Student: The target is a pyridoxamine 5'-phosphate oxidase N-terminal domain-containing protein from Actinomycetes: MSPPRKPLQRKSDVLELLRSETTAWLATGDTDGPHLVPLLFHYNGEVLTFATFANSRTVTNVAATARARAAIGQHYDVVMIDGSMEIIEPDAIDPAIADPFASLLRGGPDPRHTPGFVYLQLTPTRVQAWRSFAELRGRTLMNSGRWLV

The starting design is an 84-residue minibinder: HLSIEEQKAILFTAMADALVAIDILIKDYPQFKDYLKRLKKKVKKTAKELRSGKDDEKGIAAATDVVLQFKGFVLVHVFDDPNK

A model of the two together, with the target as the first chain:
């Protein structure tokens, strides 16, 4: 039986998942209720970048609230990321952001060249992670945009 | 650690599922039809090569690439479609 990870190890593991994973469940909502969809993402060390239909419920909700929550990992290896979310038009996105995102598509249609798509950037403000009940204490690793470790 | 045979079994299943899905998506997404037809050919060719067993390391790498290519397409251009 493994002891709970120390907070610095938990942060290191979160950052590793953010760098290695490319799928997140993205939650958005408004007064009409929640929307939850799996989307491709790329983490550049500071923000998570997504792309989706400009007329989606995801984009409509973000336009109304500027908020989102992303989940990466599994129910037994949880990472939850809350943050502010910005809608970025394809002709305004920094190539240093868009090029790594396009590489994840491995030759598939690039949102910069696909009419009706936009980018979404999630800036984390709160991060929670745990892998066991022993880790529920201390599960908040970032609050108010600052890593607590 | 997954064995070579376990990795191949997972990849054959994923490629088979992708072929079924591509046939459906071609009808639903005519703007991506040419791309999806090319991807379908690539999946079929990759599956044939992996089945041959001539170079499993290379075959597994190519199969992984094509499965991830299809997964990325769906995650950007399909799942969040407001008209579904």
């Amino acid at each position: 039986m493994s002891p709970p990870r120390k907070p610095l190890q938990r942060k290191s593991d979160v950052l590793e998942l953010l760098r290695s994973e490319t799928t997140a469940w993205l939650a958005t909502g408004d007064t009409d209720g929640p929307h939850l969809v799996p989307l491709l993402f790329h983490y550049n060390g500071e923000v998570l970048t997504f792309a989706t239909f400009a007329n989606s419920r995801t984009v409509t909700n973000v336009a109304a609230t500027a908020r989102a929550r992303a989940a990466i990992g599994q129910h037994y290896d949880v990472v939850m990321i809350d943050g502010s979310m910005e809608i970025i038009e394809p002709d305004a996105i920094d190539p240093a952001i868009a090029d790594p995102f396009a590489s994840l598509l491995r030759g598939g249609p690039d949102p910069r060249h696909t009419p009706g798509f936009v980018y979404l950037q999630l800036t984390p403000t709160r991060v929670q992670a745990w892998r066991s009940f022993a880790e529920l204490r201390g599960r908040t690793l970032m609050n108010s945009g600052r890593w607590l470790v | 650690h997954l064995s070579i045979e376990e990795q191949k079994a997972i990849l054959f299943t994923a490629m088979a599922d992708a072929l079924v899905a591509i046939d459906i998506l071609i009808k639903d997404y005519p703007q991506f039809k040419d791309y999806l037809k090319r991807l379908k050919k690539k999946v079929k060719k990759t599956a044939k090569e992996l089945r041959s067993g001539k170079d499993d390391e290379k075959g597994i790498a190519a199969a992984t690439d094509v499965v991830l290519q299809f997964k990325g397409f769906v995650l950007v251009h399909v799942f969040d479609d407001p008209n579904k």

How does it sit on the target?

Tutor: Mainly through its third helix and the loop after it. Binder D65, L68 and Q69 gather around target R106, while binder F32, Y35, F73 and H77 surround target P109. Binder L75 and V76 cover a largely hydrophobic surface around target L40, and binder D80 reaches a polar pocket. Every structure here, and every gain, loss or lack of change, is a computed estimate rather than a measurement.

Student: Binder D80 hydrogen-bonds to target H35, T52, S56 and T58. What does D80->M do?

Tutor: Computed binding goes down sharply. Methionine only grazes target P38, and probably cannot replace a carboxylate that accepts hydrogen bonds from the pocket.

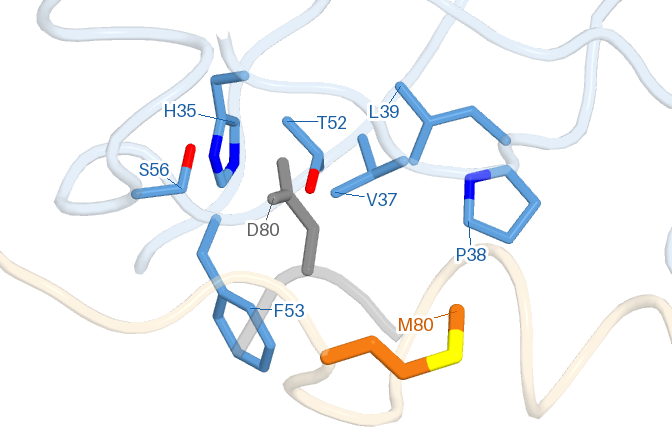
D80->M near target H35, T52 and S56, with the old side chain gray, the new one orange and target residues blue. In every panel, a dashed line is a polar contact in that particular model; some don't hold up in repeat predictions, and the text doesn't count them.

Student: Binder L75 rests against target T23, P38, L39 and L40. What about L75->M?

Tutor: It is expected to reduce affinity. Methionine reaches the same residues, so its contacts don't explain the loss. Its more flexible chain may cost more to hold in place.

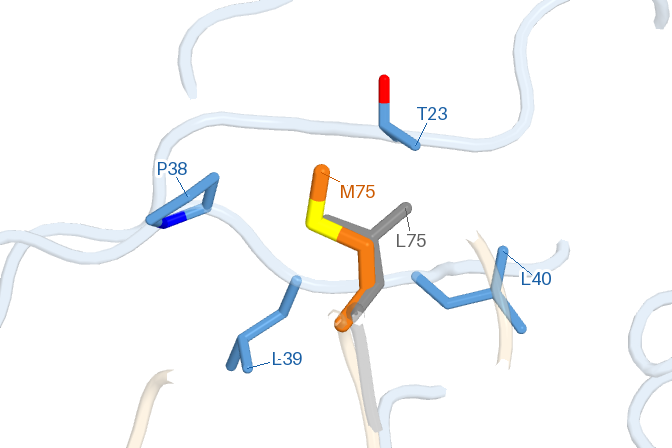
L75->M beside target T23, P38, L39 and L40.

Student: Binder G72 only brushes target L40 and L105. How does G72->E fare?

Tutor: It is computed to be unfavorable. Glutamate lies against both leucines and forms a salt bridge with target R106, but partly burying a charge beside hydrophobic residues may cost more than that bridge returns.

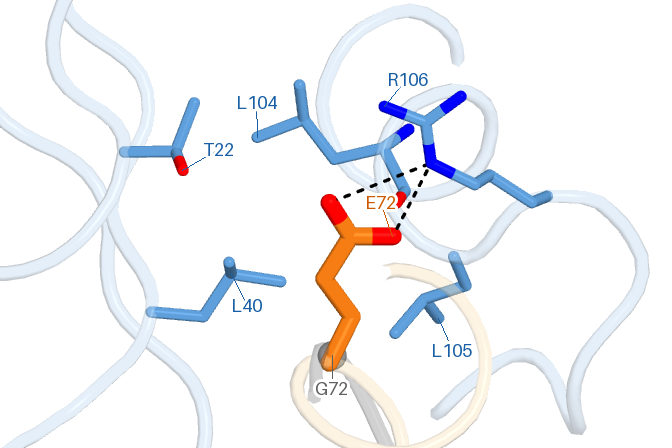
G72->E with target L40, L105 and R106.

Student: And L75->V, where the leucine spans target T23 and P38 through L40?

Tutor: That is expected to reduce affinity greatly. Valine keeps target L39 and L40 but loses T23 and P38, so it seems too short to cover the patch.

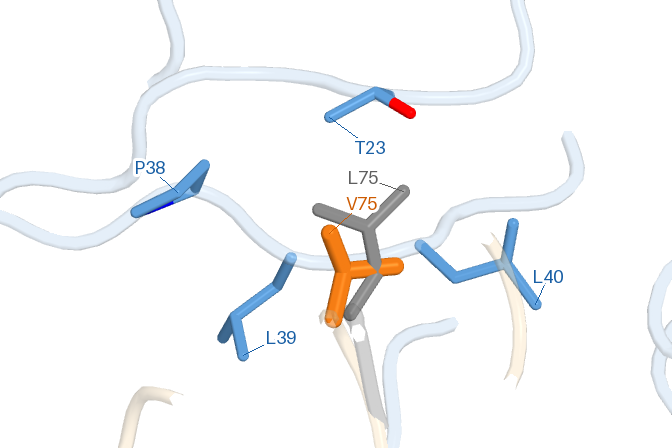
L75->V beside target T23, P38, L39 and L40.

Student: What if D80->F replaces the aspartate bonded to target H35 and its polar neighbors?

Tutor: Computed binding falls steeply, and the binder can no longer be placed reliably. A bulky nonpolar ring presumably suits neither the pocket's size nor its chemistry.

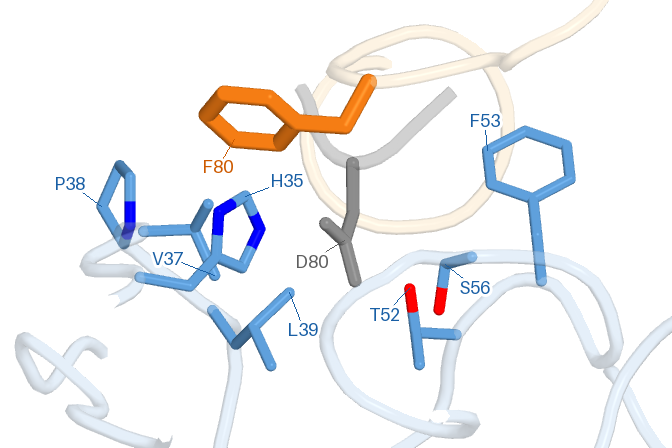
D80->F near target H35, V37, T52 and S56.

Student: How about L75->I, at the leucine lying across target P38 through L40?

Tutor: It is computed to be very unfavorable, with no trustworthy bound arrangement to inspect. Isoleucine, like valine, branches next to the backbone, which may suit this helix and patch poorly.

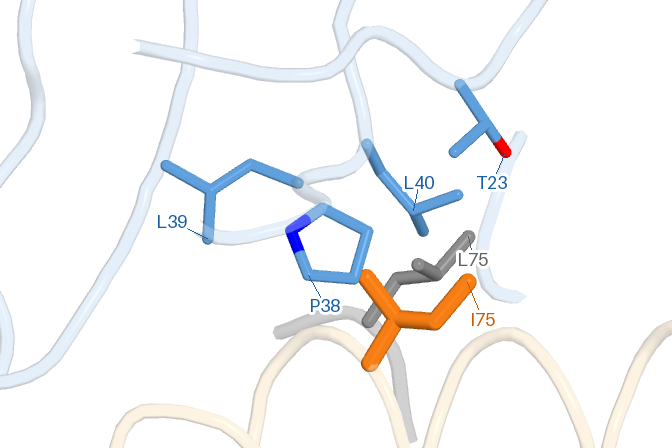
L75->I with target T23, P38, L39 and L40.

Student: Binder V76 nestles among target L40, A51, F101 and F117. What happens with V76->T?

Tutor: Computed binding is about unchanged, and the start remains the best design so far. Threonine retains only target A51 and F101, but its similar shape probably makes it acceptable.

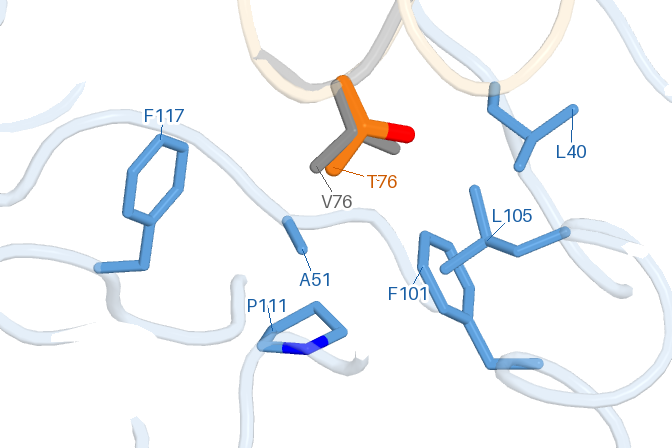
V76->T among target L40, A51, F101 and F117.

Student: D80->E lengthens the side chain bonded to target H35, T52, S56 and T58. What follows?

Tutor: Computed binding goes down. Glutamate keeps the hydrogen bonds to target H35, T52 and T58 but loses the one to S56. The pocket appears to select for length as well as charge.

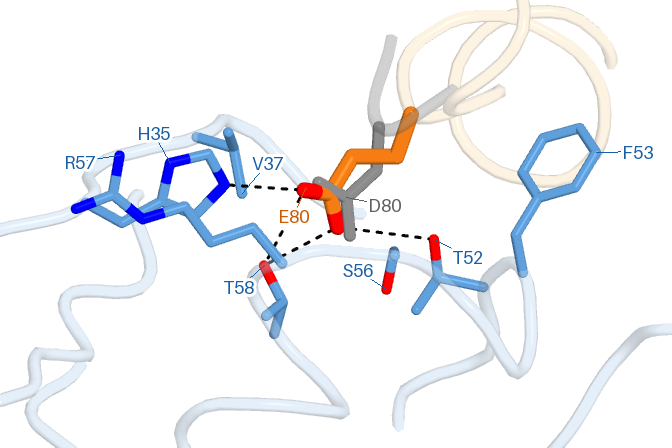
D80->E with target H35, T52, S56 and T58.

Student: Binder P82, in the final loop, leans on target F53, N55 and S56. What about P82->Q?

Tutor: The mutation is expected to reduce affinity. Glutamine leaves those residues for target H35. Proline's ring likely provides both a contact surface and a restraint on the loop.

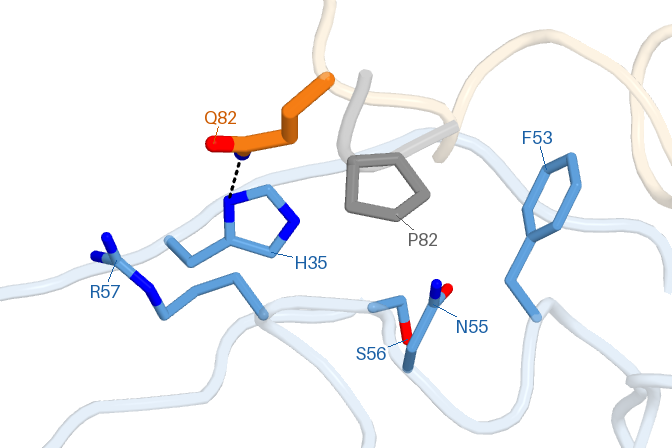
P82->Q near target H35, F53, N55 and S56.

Student: Binder F32, in another loop, touches target P109 and T114. And F32->L?

Tutor: It is computed to be neutral and is not kept. Leucine holds target P109 and gives up T114, suggesting that the ring's extra reach matters little.

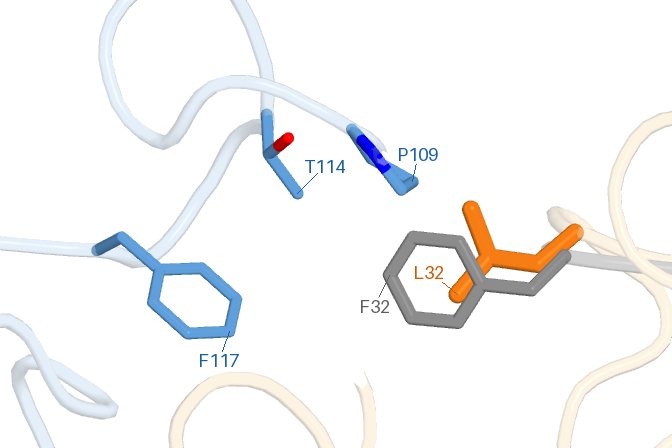
F32->L beside target P109, T114 and F117.

Student: What does V76->F do to the valine's site among target L40, A51, F101 and F117?

Tutor: Computed binding drops a long way. Phenylalanine trades target L40 and F101 for L105 and P111, and binder H77 loses its hydrogen bond to the target P109 backbone. The ring may be too large to fit without disturbing its neighbor.

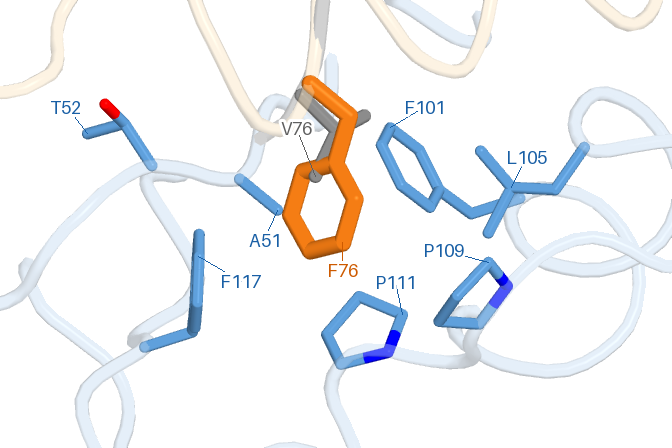
V76->F among target A51, L105, P111 and F117.

Student: And D80->Y, where the aspartate bonds to target H35 and the nearby serine and threonines?

Tutor: It is expected to reduce affinity severely. The binding geometry is too uncertain to read contacts from, but a hydroxyl on a large ring seems no substitute for a compact carboxylate.

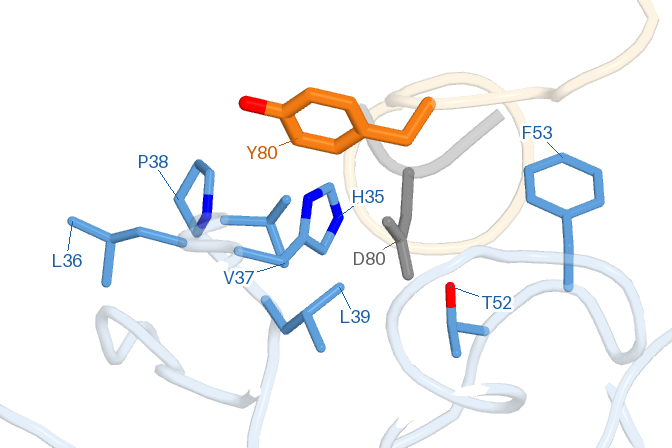
D80->Y near target H35, V37, T52 and F53.

Student: Binder Q69 lies along target R106 and hydrogen-bonds to its backbone. How does Q69->L do?

Tutor: It is computed to be strongly unfavorable. Leucine still touches target R106 but makes no hydrogen bond, and a nonpolar group is probably ill suited to this polar spot.

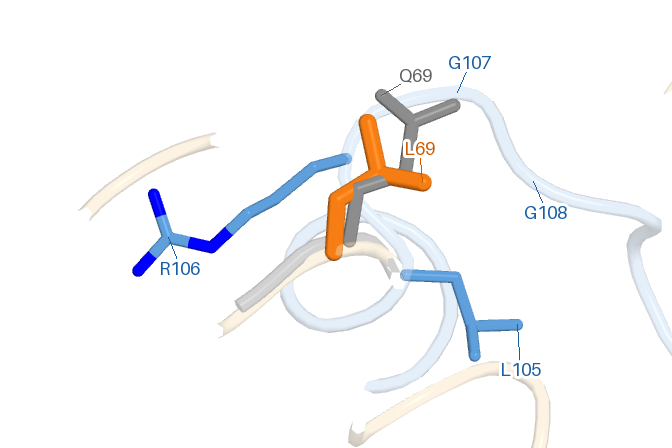
Q69->L beside target L105, R106, G107 and G108.

Student: Binder F79, in the final loop, sits against target P38. What about F79->I?

Tutor: It is expected to enhance affinity, and this becomes the best design so far. Isoleucine touches the same target proline, so the contacts don't explain the gain. A smaller, branched side chain may settle more easily there.

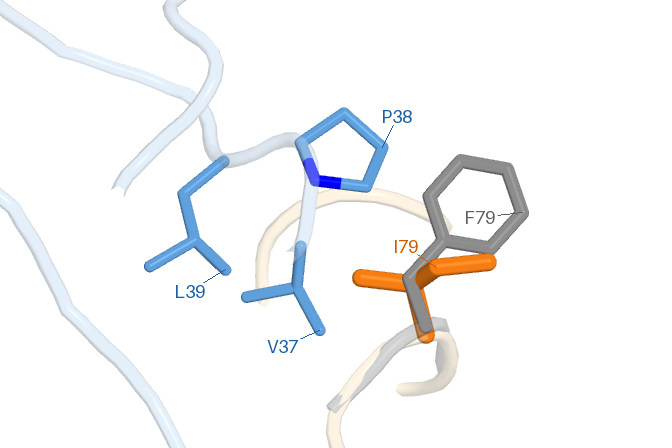
F79->I beside target V37, P38 and L39.

Student: With I79 in place, what does H77->Y do? The histidine touches target P109 and F117 and bonds to the P109 backbone.

Tutor: Computed binding goes up, so the best design so far now carries F79->I + H77->Y. Tyrosine preserves those interactions and also reaches target P111 and T114. Its larger ring probably fits this proline-containing loop more fully.

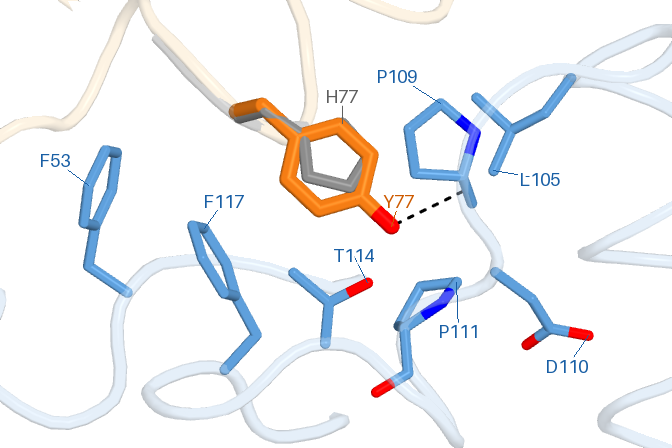
H77->Y with target P109, P111, T114 and F117.

Student: On that design, how does Q69->E fare, at the glutamine bonded to the target R106 backbone?

Tutor: Computed binding holds about level, and glutamine stays. Glutamate touches target R106 without the hydrogen bond, and a bond that binder K71 now makes to target T23 is lost too. The backbone bond thus seems dispensable when the side chain remains polar, perhaps helped by a negative charge near the arginine.

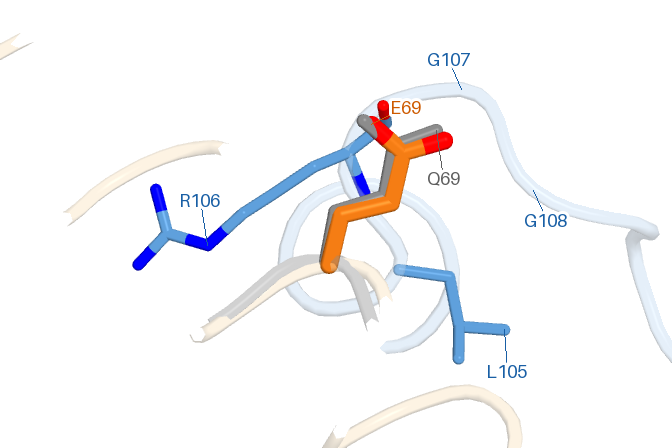
Q69->E beside target L105, R106, G107 and G108.

Student: Binder Y77 meets target P109, P111, T114 and F117. What happens with Y77->K?

Tutor: It is computed to be highly unfavorable. Lysine keeps the backbone hydrogen bond and loses only target P111, which histidine doesn't reach either. The missing flat ring, or a charge in nonpolar surroundings, may account for the size of the loss.

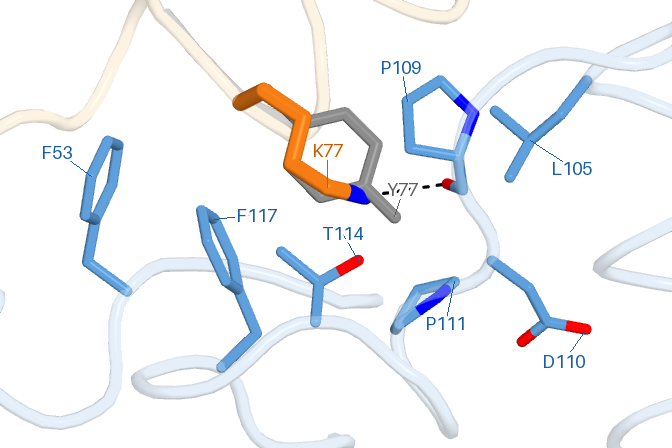
Y77->K with target P109, P111, T114 and F117.

Student: Binder D80 still bonds to target H35, T52, S56 and T58. And D80->P?

Tutor: Computed binding goes far down. Proline touches target L39 and F53 instead, and the loss of the whole hydrogen-bond network is the likely cause.

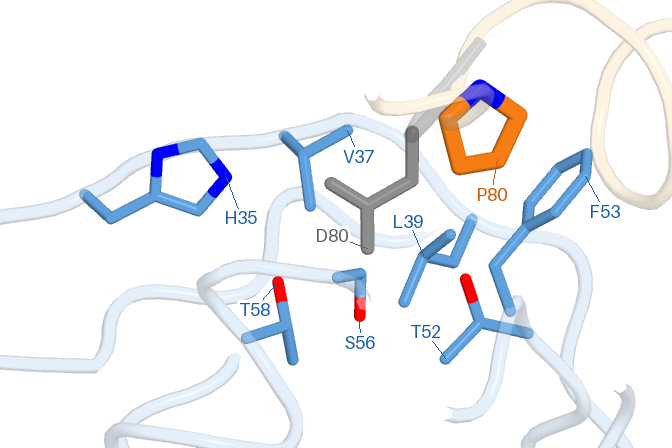
D80->P near target H35, L39, F53 and T58.

Student: What about Q69->I, where the glutamine contacts target R106 and its backbone?

Tutor: It is expected to reduce affinity. Isoleucine stays against target R106 with no hydrogen bond, while binder L68 loses that arginine and binder K71 loses its bond to target T23. As with leucine, a nonpolar side chain seems a poor match.

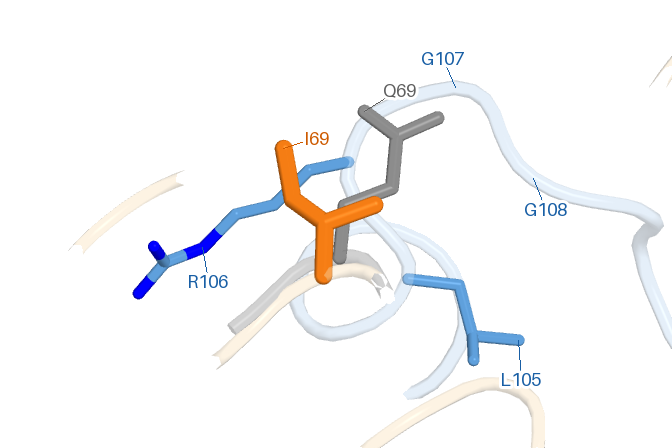
Q69->I beside target L105, R106, G107 and G108.

Student: Which design comes out best overall?

Tutor: The one with F79->I + H77->Y, whose computed binding is far better than the start's and whose interface is predicted with confidence: HLSIEEQKAILFTAMADALVAIDILIKDYPQFKDYLKRLKKKVKKTAKELRSGKDDEKGIAAATDVVLQFKGFVLVYVIDDPNK

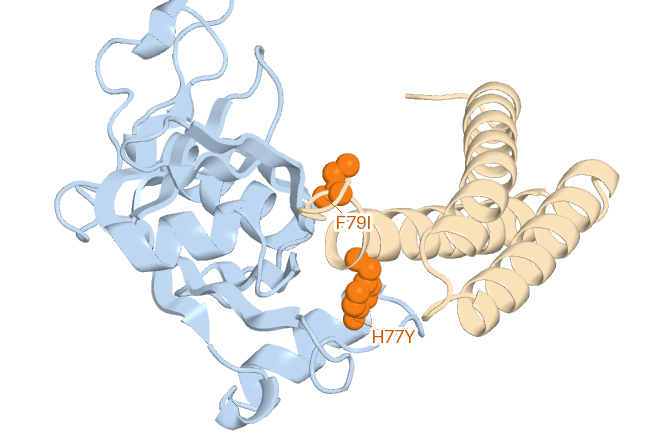
The whole final complex, with the target pale blue, the binder pale orange and the side chains from F79->I + H77->Y as orange spheres.

Student: So what does this target want from a binder?

Tutor: The predictions favor aspartate at binder position 80 for the pocket of target H35, T52, S56 and T58, and leucine at 75 across target T23 and P38 through L40. They favor tyrosine at 77 against target P109, P111, T114 and F117, isoleucine at 79 on target P38, and proline at 82 by target F53. Binder position 76 does best with something compact, valine or threonine, and 69 with something polar, glutamine or glutamate, beside target R106. Position 32 accepts phenylalanine or leucine.

They argue against nonpolar or longer residues at binder position 80, methionine and especially valine or isoleucine at 75, a large ring at 76, lysine at 77, glutamine at 82 and hydrophobic residues at 69. They also disfavor glutamate at 72, where even a new salt bridge comes with weaker computed binding.